# Side-chain changes in an antibody Fv against a Panagrolaimus BTB domain-containing protein

Target, a BTB domain-containing protein from Panagrolaimus: MGSGMKEAVENRIYIDDFTFEAVKLVIEYLYERNIRNKINEENAYELLHFADKYDVRGLKHVLQDVLMQKITVPNVCMFANMSITSNAHELRECCICFLLKCVGKSVIADVQALDDEISCEVGRRSLL

Starting Fv, numbered sequentially along each chain: VH: QVQLQESGPGLVAPSQSLSITCTVSGFSLTDYSVNWVRQPPGKGLEWLGMIWYNGRKYYNSALKSRLSISKDNSKSQVFLKMNSLHTDDTARYYCARDRFPSLEYWGQGTTVTVSS VL: DIVLTQSPASLSASVGETVTITCRASGNVAGPLAWYQQKQGKSPQLLVYYASNLADGVPSRFSGSGSGTQYSLKINSLQPDDFGSYYCQHQYPRATFGGGTKLEIK

This is the structural model for those sequences.
């Protein structure tokens, strides 16, 4: 990441696409600061969207790595849907594997909110 | 300056199709997503669907079989089509650009009345 | 899909009072919850995004709060211009609006 990307991201603070807090974390990442302990359910969606829209691949990888460690029964459908909307392929795979382990063992209260692509893939793999 | 403007037919007969155009300015449809929302007279807001900057589409689950959203990036236009109209489809129809995923810029809306 | 239940459905208050409107979600909506104001005959306007961030130009007497399934919009020192309808909204990726709260002058 060159100085042009850092300056372009800094200018995004003044555009109404993303919150100041999210852009601040992206800038911290680009200046090689550790942001892992600042990634959570509340900011994950926006940060993943930023990383996808502006093709910040290193950030997308860090976000996925953190989120994969945080998958739970209450959040798996939300994280799976994030993975589809932001093209987060590592997180998608991890959520699918987690959901497969839940089949017949755990109740997932918000499963009807799950993206159809994820539901179809879980259904397909459960037959294999 | 961000602006959205809806243009629709006004009055439509039941069982026919509705077509509404949202013309946008001040931003590119390749950078931002556009949502459709309606409001029946005296009632609340109902989200209809959206088309993302990359062309991915999402629809209200209850209405999905009757809805189609498309866009023409070069003309700065987003299109809403709804088939098999009922009288309870009478509403004001809005398009809105999101501050992903909230709706910061709204058009004025266009009223569509479905009546014999 | 997530269902948003707003309380109260209608509310009467006087200028200068403080009011709170609530939005309860049927499932965890951690992340993007928004609040909108709609005045009679006008388009909705964004007040709050990501639960607690004020949109540009919104007076600081508005505040949003909450997490998980419970969210609130607080309006301090009501002004005449604040009367109208208020909606909460969640989007992920399909959107849902609450049923609305009509705020009327007493």
């Amino acid at each position: 990441m060159g100085s042009g990307m850092k300056e372009a991201v800094e200018n995004r603070i003044y555009i109404d696409d993303f919150t100041f807090e999210a852009v601040k974390l992206v800038i911290e990442y680009l200046y090689e600061r550790n942001i892992r302990n600042k990634i959570n359910e509340e900011n994950a969606y926006e940060l993943l969207h930023f990383a996808d829209k502006y093709d910040v691949r290193g950030l997308k990888h860090v976000l996925q790595d953190v989120l994969m460690q945080k998958i739970t029964v209450p959040n798996v459908c939300m994280f799976a849907n994030m993975s589809i909307t932001s093209n987060a392929h590592e997180l998608r795979e991890c959520c699918i594997c987690f959901l497969l382990k839940c089949v017949g063992k755990s109740v997932i209260a918000d499963v009807q909110a799950l993206d159809d692509e994820i539901s179809c893939e879980v259904g397909r793999r459960s037959l294999l | 300056q961000v602006q959205l403007q809806e243009s629709g037919p006004g009055l439509v007969a039941p069982s026919q199709s509705l077509s509404i155009t949202c013309t946008v300015s001040g931003f590119s449809l390749t950078d931002y997503s556009v949502n459709w929302v309606r409001q029946p007279p005296g009632k609340g807001l109902e989200w209809l669907g959206m088309i993302w900057y990359n062309g991915r589409k999402y629809y209200n689950s209850a209405l999905k079989s009757r809805l189609s959203i498309s866009k023409d990036n070069s003309k700065s236009q987003v299109f809403l089509k709804m088939n098999s109209l009922h009288t309870d489809d009478t509403a004001r129809y809005y398009c809105a650009r999101d501050r992903f995923p909230s709706l910061e810029y709204w058009g004025q809306g266009t009223t569509v009345t479905v009546s014999s | 899909d997530i269902v948003l239940t707003q309380s109260p459905a209608s509310l009467s208050a006087s200028v200068g009072e403080t009011v709170t409107i609530t939005c309860r979600a049927s499932g965890n909506v951690a992340g993007p919850l928004a609040w909108y104001q709609q005045k009679q005959g006008k388009s909705p306007q964004l007040l709050v995004y990501y639960a607690s961030n004020l949109a540009d130009g919104v007076p600081s007497r508005f505040s949003g709060s909450g997490s998980g399934t419970q969210y609130s919009l607080k309006i301090n020192s009501l002004q005449p211009d604040d009367f109208g309808s208020y909606y909460c909204q969640h989007q992920y990726p399909r959107a849902t609006f609450g049923g609305g709260t009509k705020l009327e002058i007493k």

All structures and outcomes here were computed rather than measured, and real binding may differ.

1. VH Arg97→Met changed a CDR-H3 residue that formed a salt bridge with target Asp16. The variant was predicted to bind less readily than the template (the best design so far, on which each variant was built). It could not be placed reliably on the target, probably because neutral methionine cannot pair with a carboxylate. Arg97 was kept.

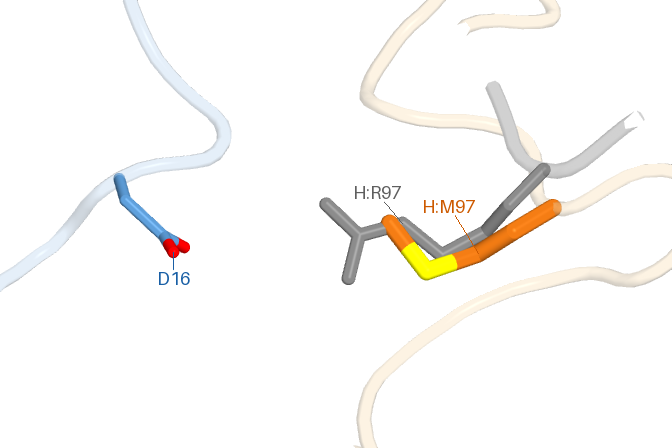
VH Arg97→Met beside target Asp16, with the old side chain gray, the new one orange and target residues blue. In every panel, a dashed line is a polar contact in that particular model; the description keeps to bonds found in a majority of the models.

2. VH Arg99→His changed a CDR-H3 residue that lay against target Asp16 and hydrogen-bonded to its backbone. This amounted to a predicted downgrade in binding, and the binding mode became uncertain. Histidine, shorter and mostly uncharged, may serve this acidic loop less well. Arg99 stayed.

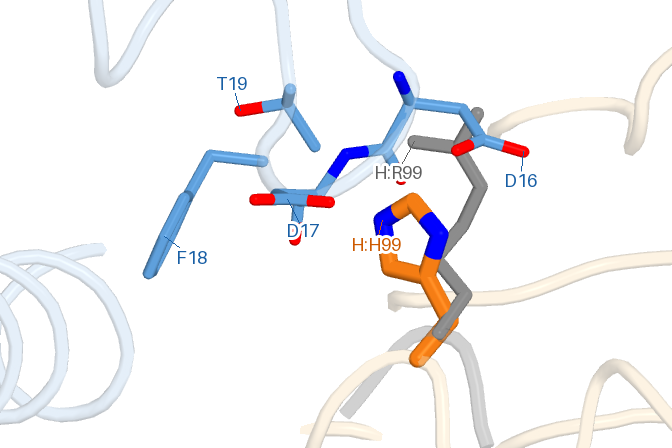
VH Arg99→His with target Asp16, Asp17, Phe18 and Thr19.

3. VH Tyr32→Asp + VH Phe100→Leu + VL Ala30→Leu + VL Gly31→Asp altered three loops. VH Tyr32 had touched target Asp17, VH Phe100 target Tyr45 and His49, and VL Ala30 target Glu41 and Met78; VL Gly31 had no steady partner. Together the changes strongly disfavored predicted binding and were dropped. No dependable complex emerged. New aspartates near acidic target residues may have been repelled, but no change could be singled out.

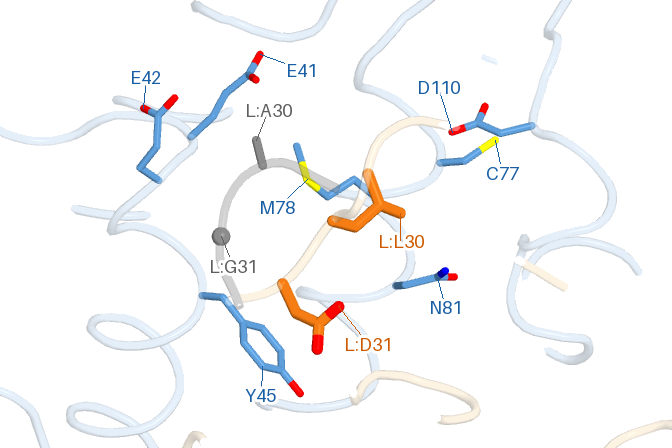
VL Ala30→Leu + VL Gly31→Asp, laid onto the template's pose, near target Glu41, Glu42 and Met78.

4. VH Trp52→Tyr + VH Phe100→Pro replaced a CDR-H2 ring resting on target His49 and Thr85 and a CDR-H3 ring resting on target Tyr45 and His49. Predicted affinity was roughly maintained, and the template stood. Both new residues kept those contacts, and VH Tyr52 added hydrogen bonds to target Tyr45 and His49. Lost packing by VH Pro101 and VL Pro93 may have offset the gain.

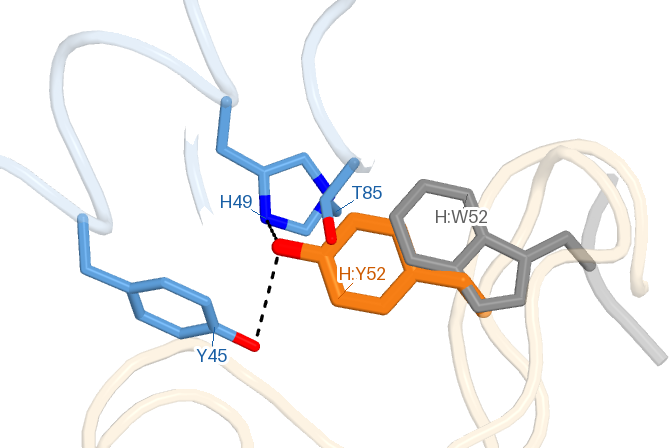
VH Trp52→Tyr with target Tyr45, His49 and Thr85.

5. VH Pro101→Arg + VL Asn28→Leu changed a CDR-H3 residue touching target Tyr45 and a CDR-L1 residue that only grazed target Glu41. The expected effect on affinity was beneficial, and the variant became the template. VH Arg101 packed against and hydrogen-bonded to target Tyr45 and His49, while VH Phe100 moved from these to target Asp17, Phe18 and Thr19. VL Leu28 reached target Pro74 and Asn75. Arginine's reach and leucine's nonpolar surface could each have helped.

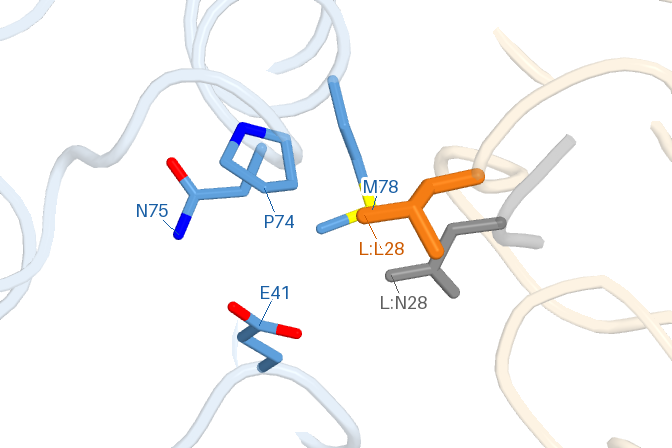
VL Asn28→Leu with target Glu41, Pro74, Asn75 and Met78.

6. VL Tyr92→Phe removed the hydroxyl from a CDR-L3 residue that, in this template, only brushed target Tyr45. Computed binding stayed about level, and the change was not adopted. Phenylalanine settled against target Tyr45, Met78, Asn81 and Met82, a largely nonpolar patch. Elsewhere, the VH Tyr53 hydrogen bond to target Asp52 and the VH Lys64 salt bridge to target Asp116 disappeared, perhaps cancelling the benefit.

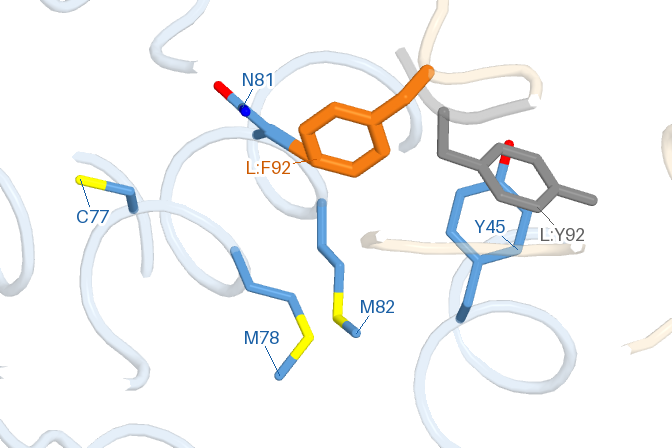
VL Tyr92→Phe with target Tyr45, Met78, Asn81 and Met82.

7. VH Phe100→Asp replaced the ring now lying on target Asp17, Phe18 and Thr19. The variant was predicted to bind far less readily, and Phe100 was retained. No clear arrangement of the complex was found. Aspartate probably both sacrificed nonpolar packing, which proline had supplied in variant 4, and brought negative charge to an acidic loop.

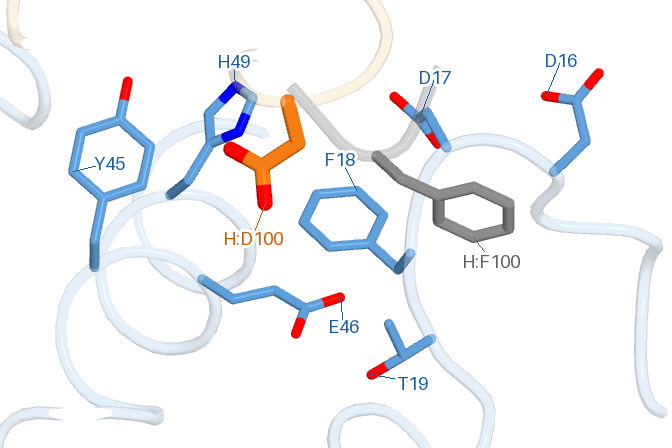
VH Phe100→Asp with target Asp16 to Thr19, Tyr45, Glu46 and His49.

8. VH Tyr53→Pro + VH Arg56→Gln + VH Arg99→Leu + VL Tyr50→Phe came next. VH Tyr53 had contacted target His49, Asp52 and Lys53, and VH Arg56 had skimmed target Ile84 and Asn87. VH Arg99 had formed a salt bridge with target Asp16, and VL Tyr50, in CDR-L2, had rested on target Thr19 and Glu46. The set was a large predicted downgrade and was discarded. Its position on the target was unresolved. Losing VH Arg99 plausibly contributed, given variant 2.

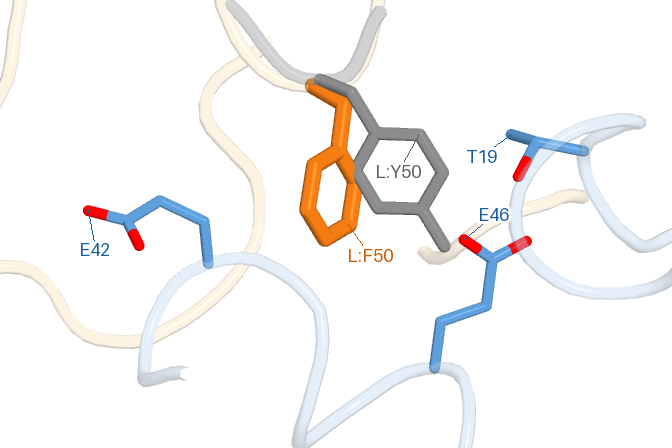
VL Tyr50→Phe, laid onto the template's pose, with target Thr19, Glu42 and Glu46.

9. VH Tyr53→Arg + VL Leu28→Phe + VL Tyr49→Phe + VL Tyr92→Trp again changed the residue over target His49, Asp52 and Lys53. VL Leu28 had packed on target Pro74 and Asn75, while VL Tyr49 (framework) and VL Tyr92 had lightly touched target Thr19 and Tyr45, respectively. The combination strongly disfavored modelled binding, so the template remained. Without a trustworthy complex, the cause was unclear; larger rings, or arginine beside target Lys53, may have fitted poorly.

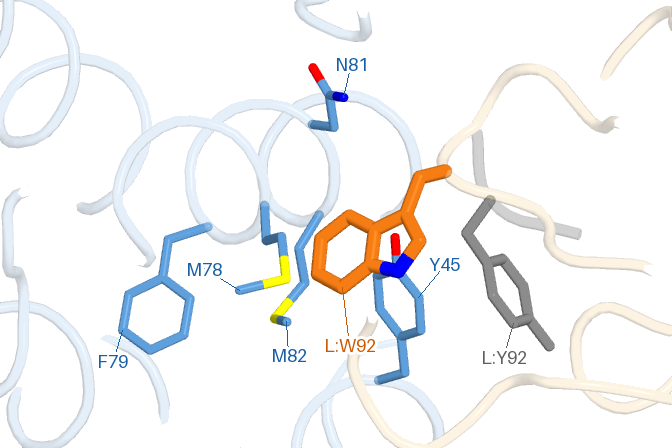
VL Tyr92→Trp with target Tyr45, Met78, Phe79, Asn81 and Met82.

10. VH Trp52→Arg + VH Arg56→Gln + VL Leu28→Ala + VL Tyr50→Phe altered contacts with, respectively, target Thr85, Ile84 and Asn87 (both faint), Pro74 and Asn75, and Thr19 and Glu46. Predicted affinity fell sharply, and none was kept. The Fv found no settled position. Giving up the tryptophan ring and most of the leucine may have cost packing, although neither change was tested alone.

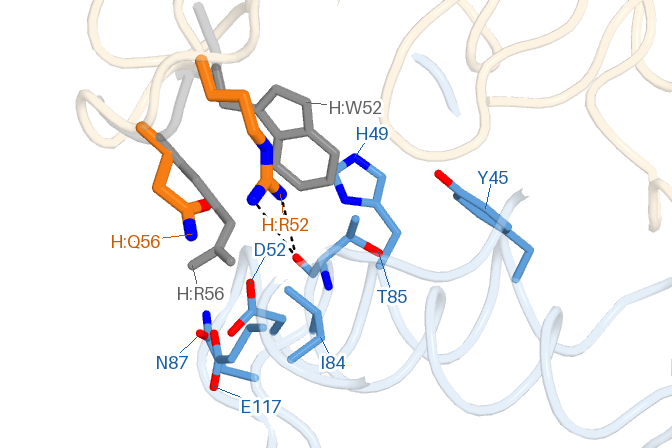
VH Trp52→Arg + VH Arg56→Gln with target His49, Asp52, Ile84, Thr85 and Asn87.

11. VL Pro93→Ser changed a CDR-L3 residue packed on target Thr85. The expected effect on affinity was strongly beneficial, and this became the template. Serine hydrogen-bonded to target Asp115. VL Leu28 gained target Met78 and Asp110, and VL Pro32 gained target Tyr45, although some VH polar contacts lapsed. Replacing rigid proline with a small hydrogen-bond donor may have let VL seat more closely.

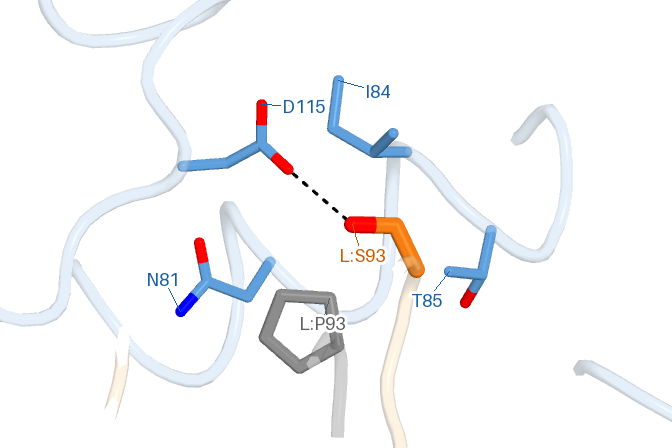
VL Pro93→Ser with target Asn81, Ile84, Thr85 and Asp115.

12. VH Tyr53→Leu replaced the CDR-H2 ring lying against target His49 and Lys53. It pushed computed binding steeply downward, and tyrosine stayed. Leucine scarcely reached Lys53, and VH Arg56 lost its hydrogen bond to the backbone of target Thr85. A flat ring probably covers this helical surface better than a shorter, branched chain.

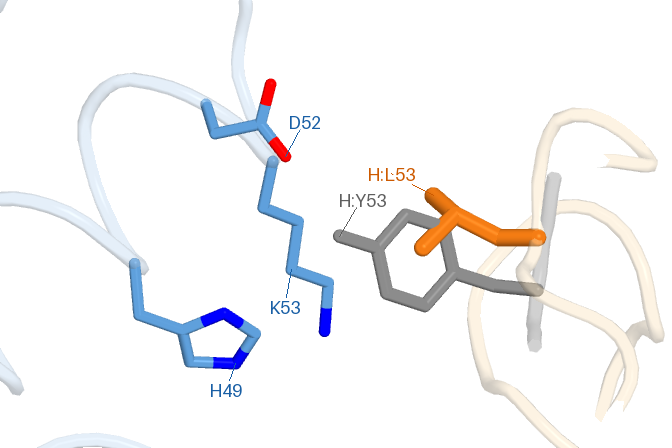
VH Tyr53→Leu with target His49, Asp52 and Lys53.

13. VL Pro32→Ile changed a CDR-L1 residue packed on target Tyr45. The variant was predicted to bind more readily and was carried forward. Isoleucine kept that contact, so the local contacts did not explain the gain. A small repositioning may have mattered: VH Ser61 now hydrogen-bonded to target Asp116, and the VL Asp1 backbone to that of target Leu114.

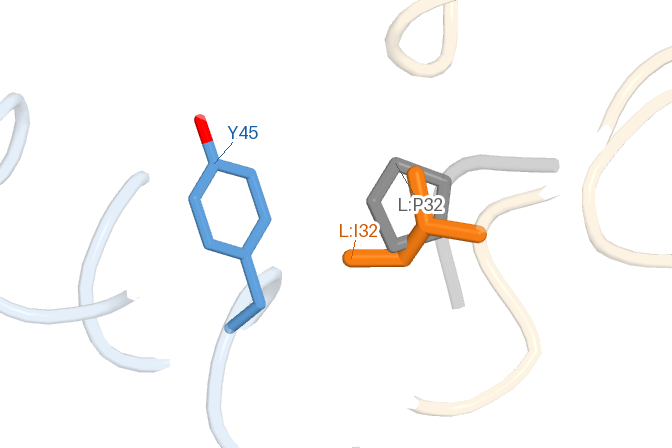
VL Pro32→Ile with target Tyr45.

14. VH Asp31→Asn + VH Tyr32→Ile + VH Ser33→Asp + VL Tyr92→Phe combined CDR-H1 and CDR-L3 changes. The VH Asp31 backbone had bonded to target Lys53, VH Tyr32 had contacted target Asp16 and Asp17, and VH Ser33 had no steady partner. VL Tyr92 had touched target Tyr45, Asn81 and Met82. The set was a predicted upgrade and became the template. VH Asn31 added a side-chain hydrogen bond to Lys53, VH Ile32 kept only Asp17, and VH Asp33 made no lasting contact. VL Phe92 exchanged Asn81 for Met78, plausibly a better nonpolar match, but it had been neutral alone on an earlier template, so credit could not be assigned.

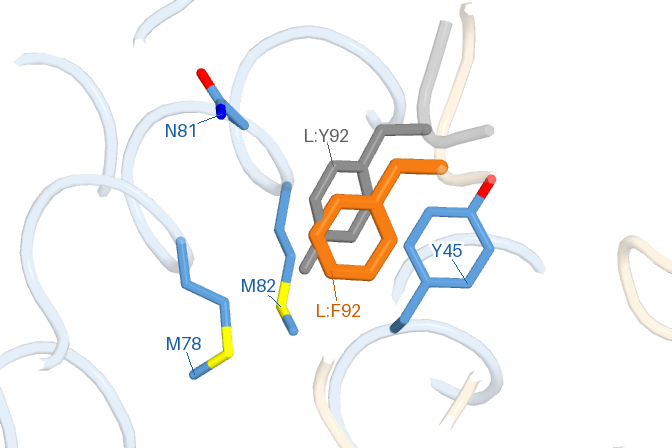
VL Tyr92→Phe with target Tyr45, Met78, Asn81 and Met82.

15. VH Tyr53→Leu was repeated on this template, where the ring packed on target Lys53. It disfavored predicted binding and was not retained. Leucine maintained the contact, but VH Asn31 lost its backbone bond to Lys53, and VH Arg56 gave up contacts with target Ile84 and Thr85 while pairing with target Asp52. The ring may therefore also help to position its neighbors.

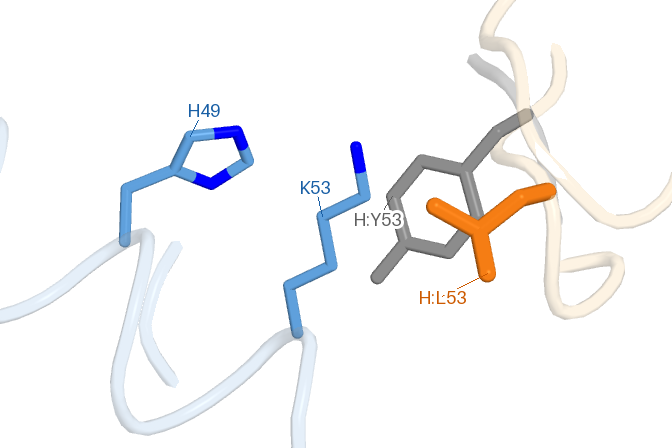
VH Tyr53→Leu with target His49 and Lys53.

16. VH Tyr53→Val + VH Arg56→Lys changed the ring on target Lys53 and the CDR-H2 arginine hydrogen-bonded to the backbone of target Ile84 and Thr85. Predicted affinity decreased, and the template stood. Both replacements made only glancing contact, which a new salt bridge from VL Arg94 to target Asp115 evidently did not offset. Valine was probably too short, and lysine lacks arginine's forked hydrogen-bonding group.

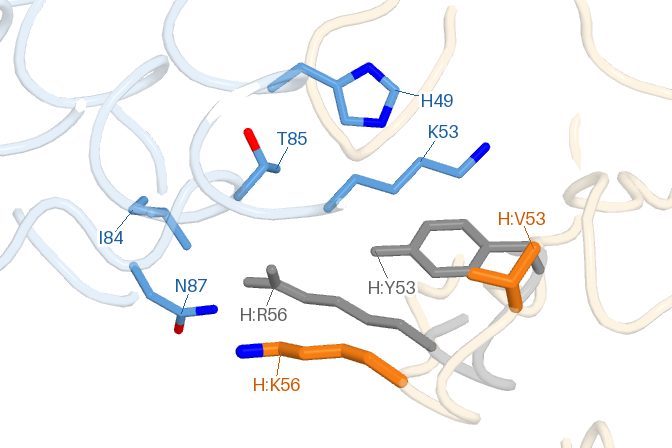
VH Tyr53→Val + VH Arg56→Lys with target His49, Lys53, Ile84, Thr85 and Asn87.

The best design was variant 14, which carried the changes from variants 5, 11 and 13 and was predicted to bind far better than the starting Fv.

Final sequence: VH: QVQLQESGPGLVAPSQSLSITCTVSGFSLTNIDVNWVRQPPGKGLEWLGMIWYNGRKYYNSALKSRLSISKDNSKSQVFLKMNSLHTDDTARYYCARDRFRSLEYWGQGTTVTVSS VL: DIVLTQSPASLSASVGETVTITCRASGLVAGILAWYQQKQGKSPQLLVYYASNLADGVPSRFSGSGSGTQYSLKINSLQPDDFGSYYCQHQFSRATFGGGTKLEIK

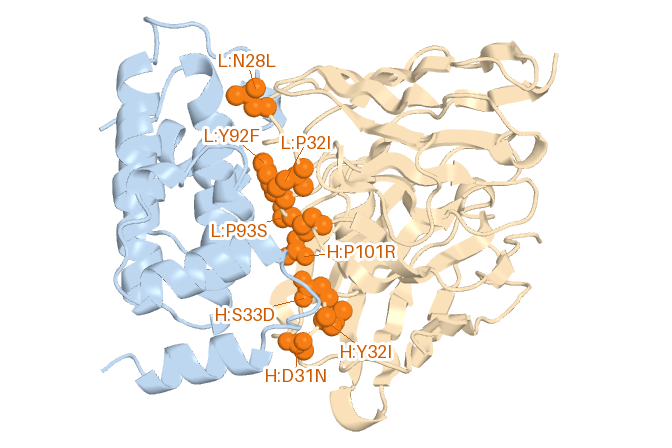
The final complex, with the target pale blue, the Fv pale orange and side chains that differ from the start as orange spheres.

Against the target's acidic Asp16–Thr19 loop, the predictions favored arginine at VH 97 and 99 and a nonpolar residue, here phenylalanine, at VH 100. Along the helix bearing target His49 and Lys53, they favored aromatic rings at VH 52 and 53, with VH Arg56 reaching across to the backbone of target Ile84 and Thr85. Around target Tyr45, Met78 and Met82, they favored isoleucine at VL 32 and tyrosine or phenylalanine at VL 92, with support for VH Arg101 and VL Leu28 as a pair. Serine was much preferred to proline at VL 93, perhaps for loop shape, since its bond to target Asp115 was absent from the final model. The predictions argued against removing positive charge or adding negative charge beside target Asp16 and Asp17, and against replacing VH Tyr53 with a smaller aliphatic side chain.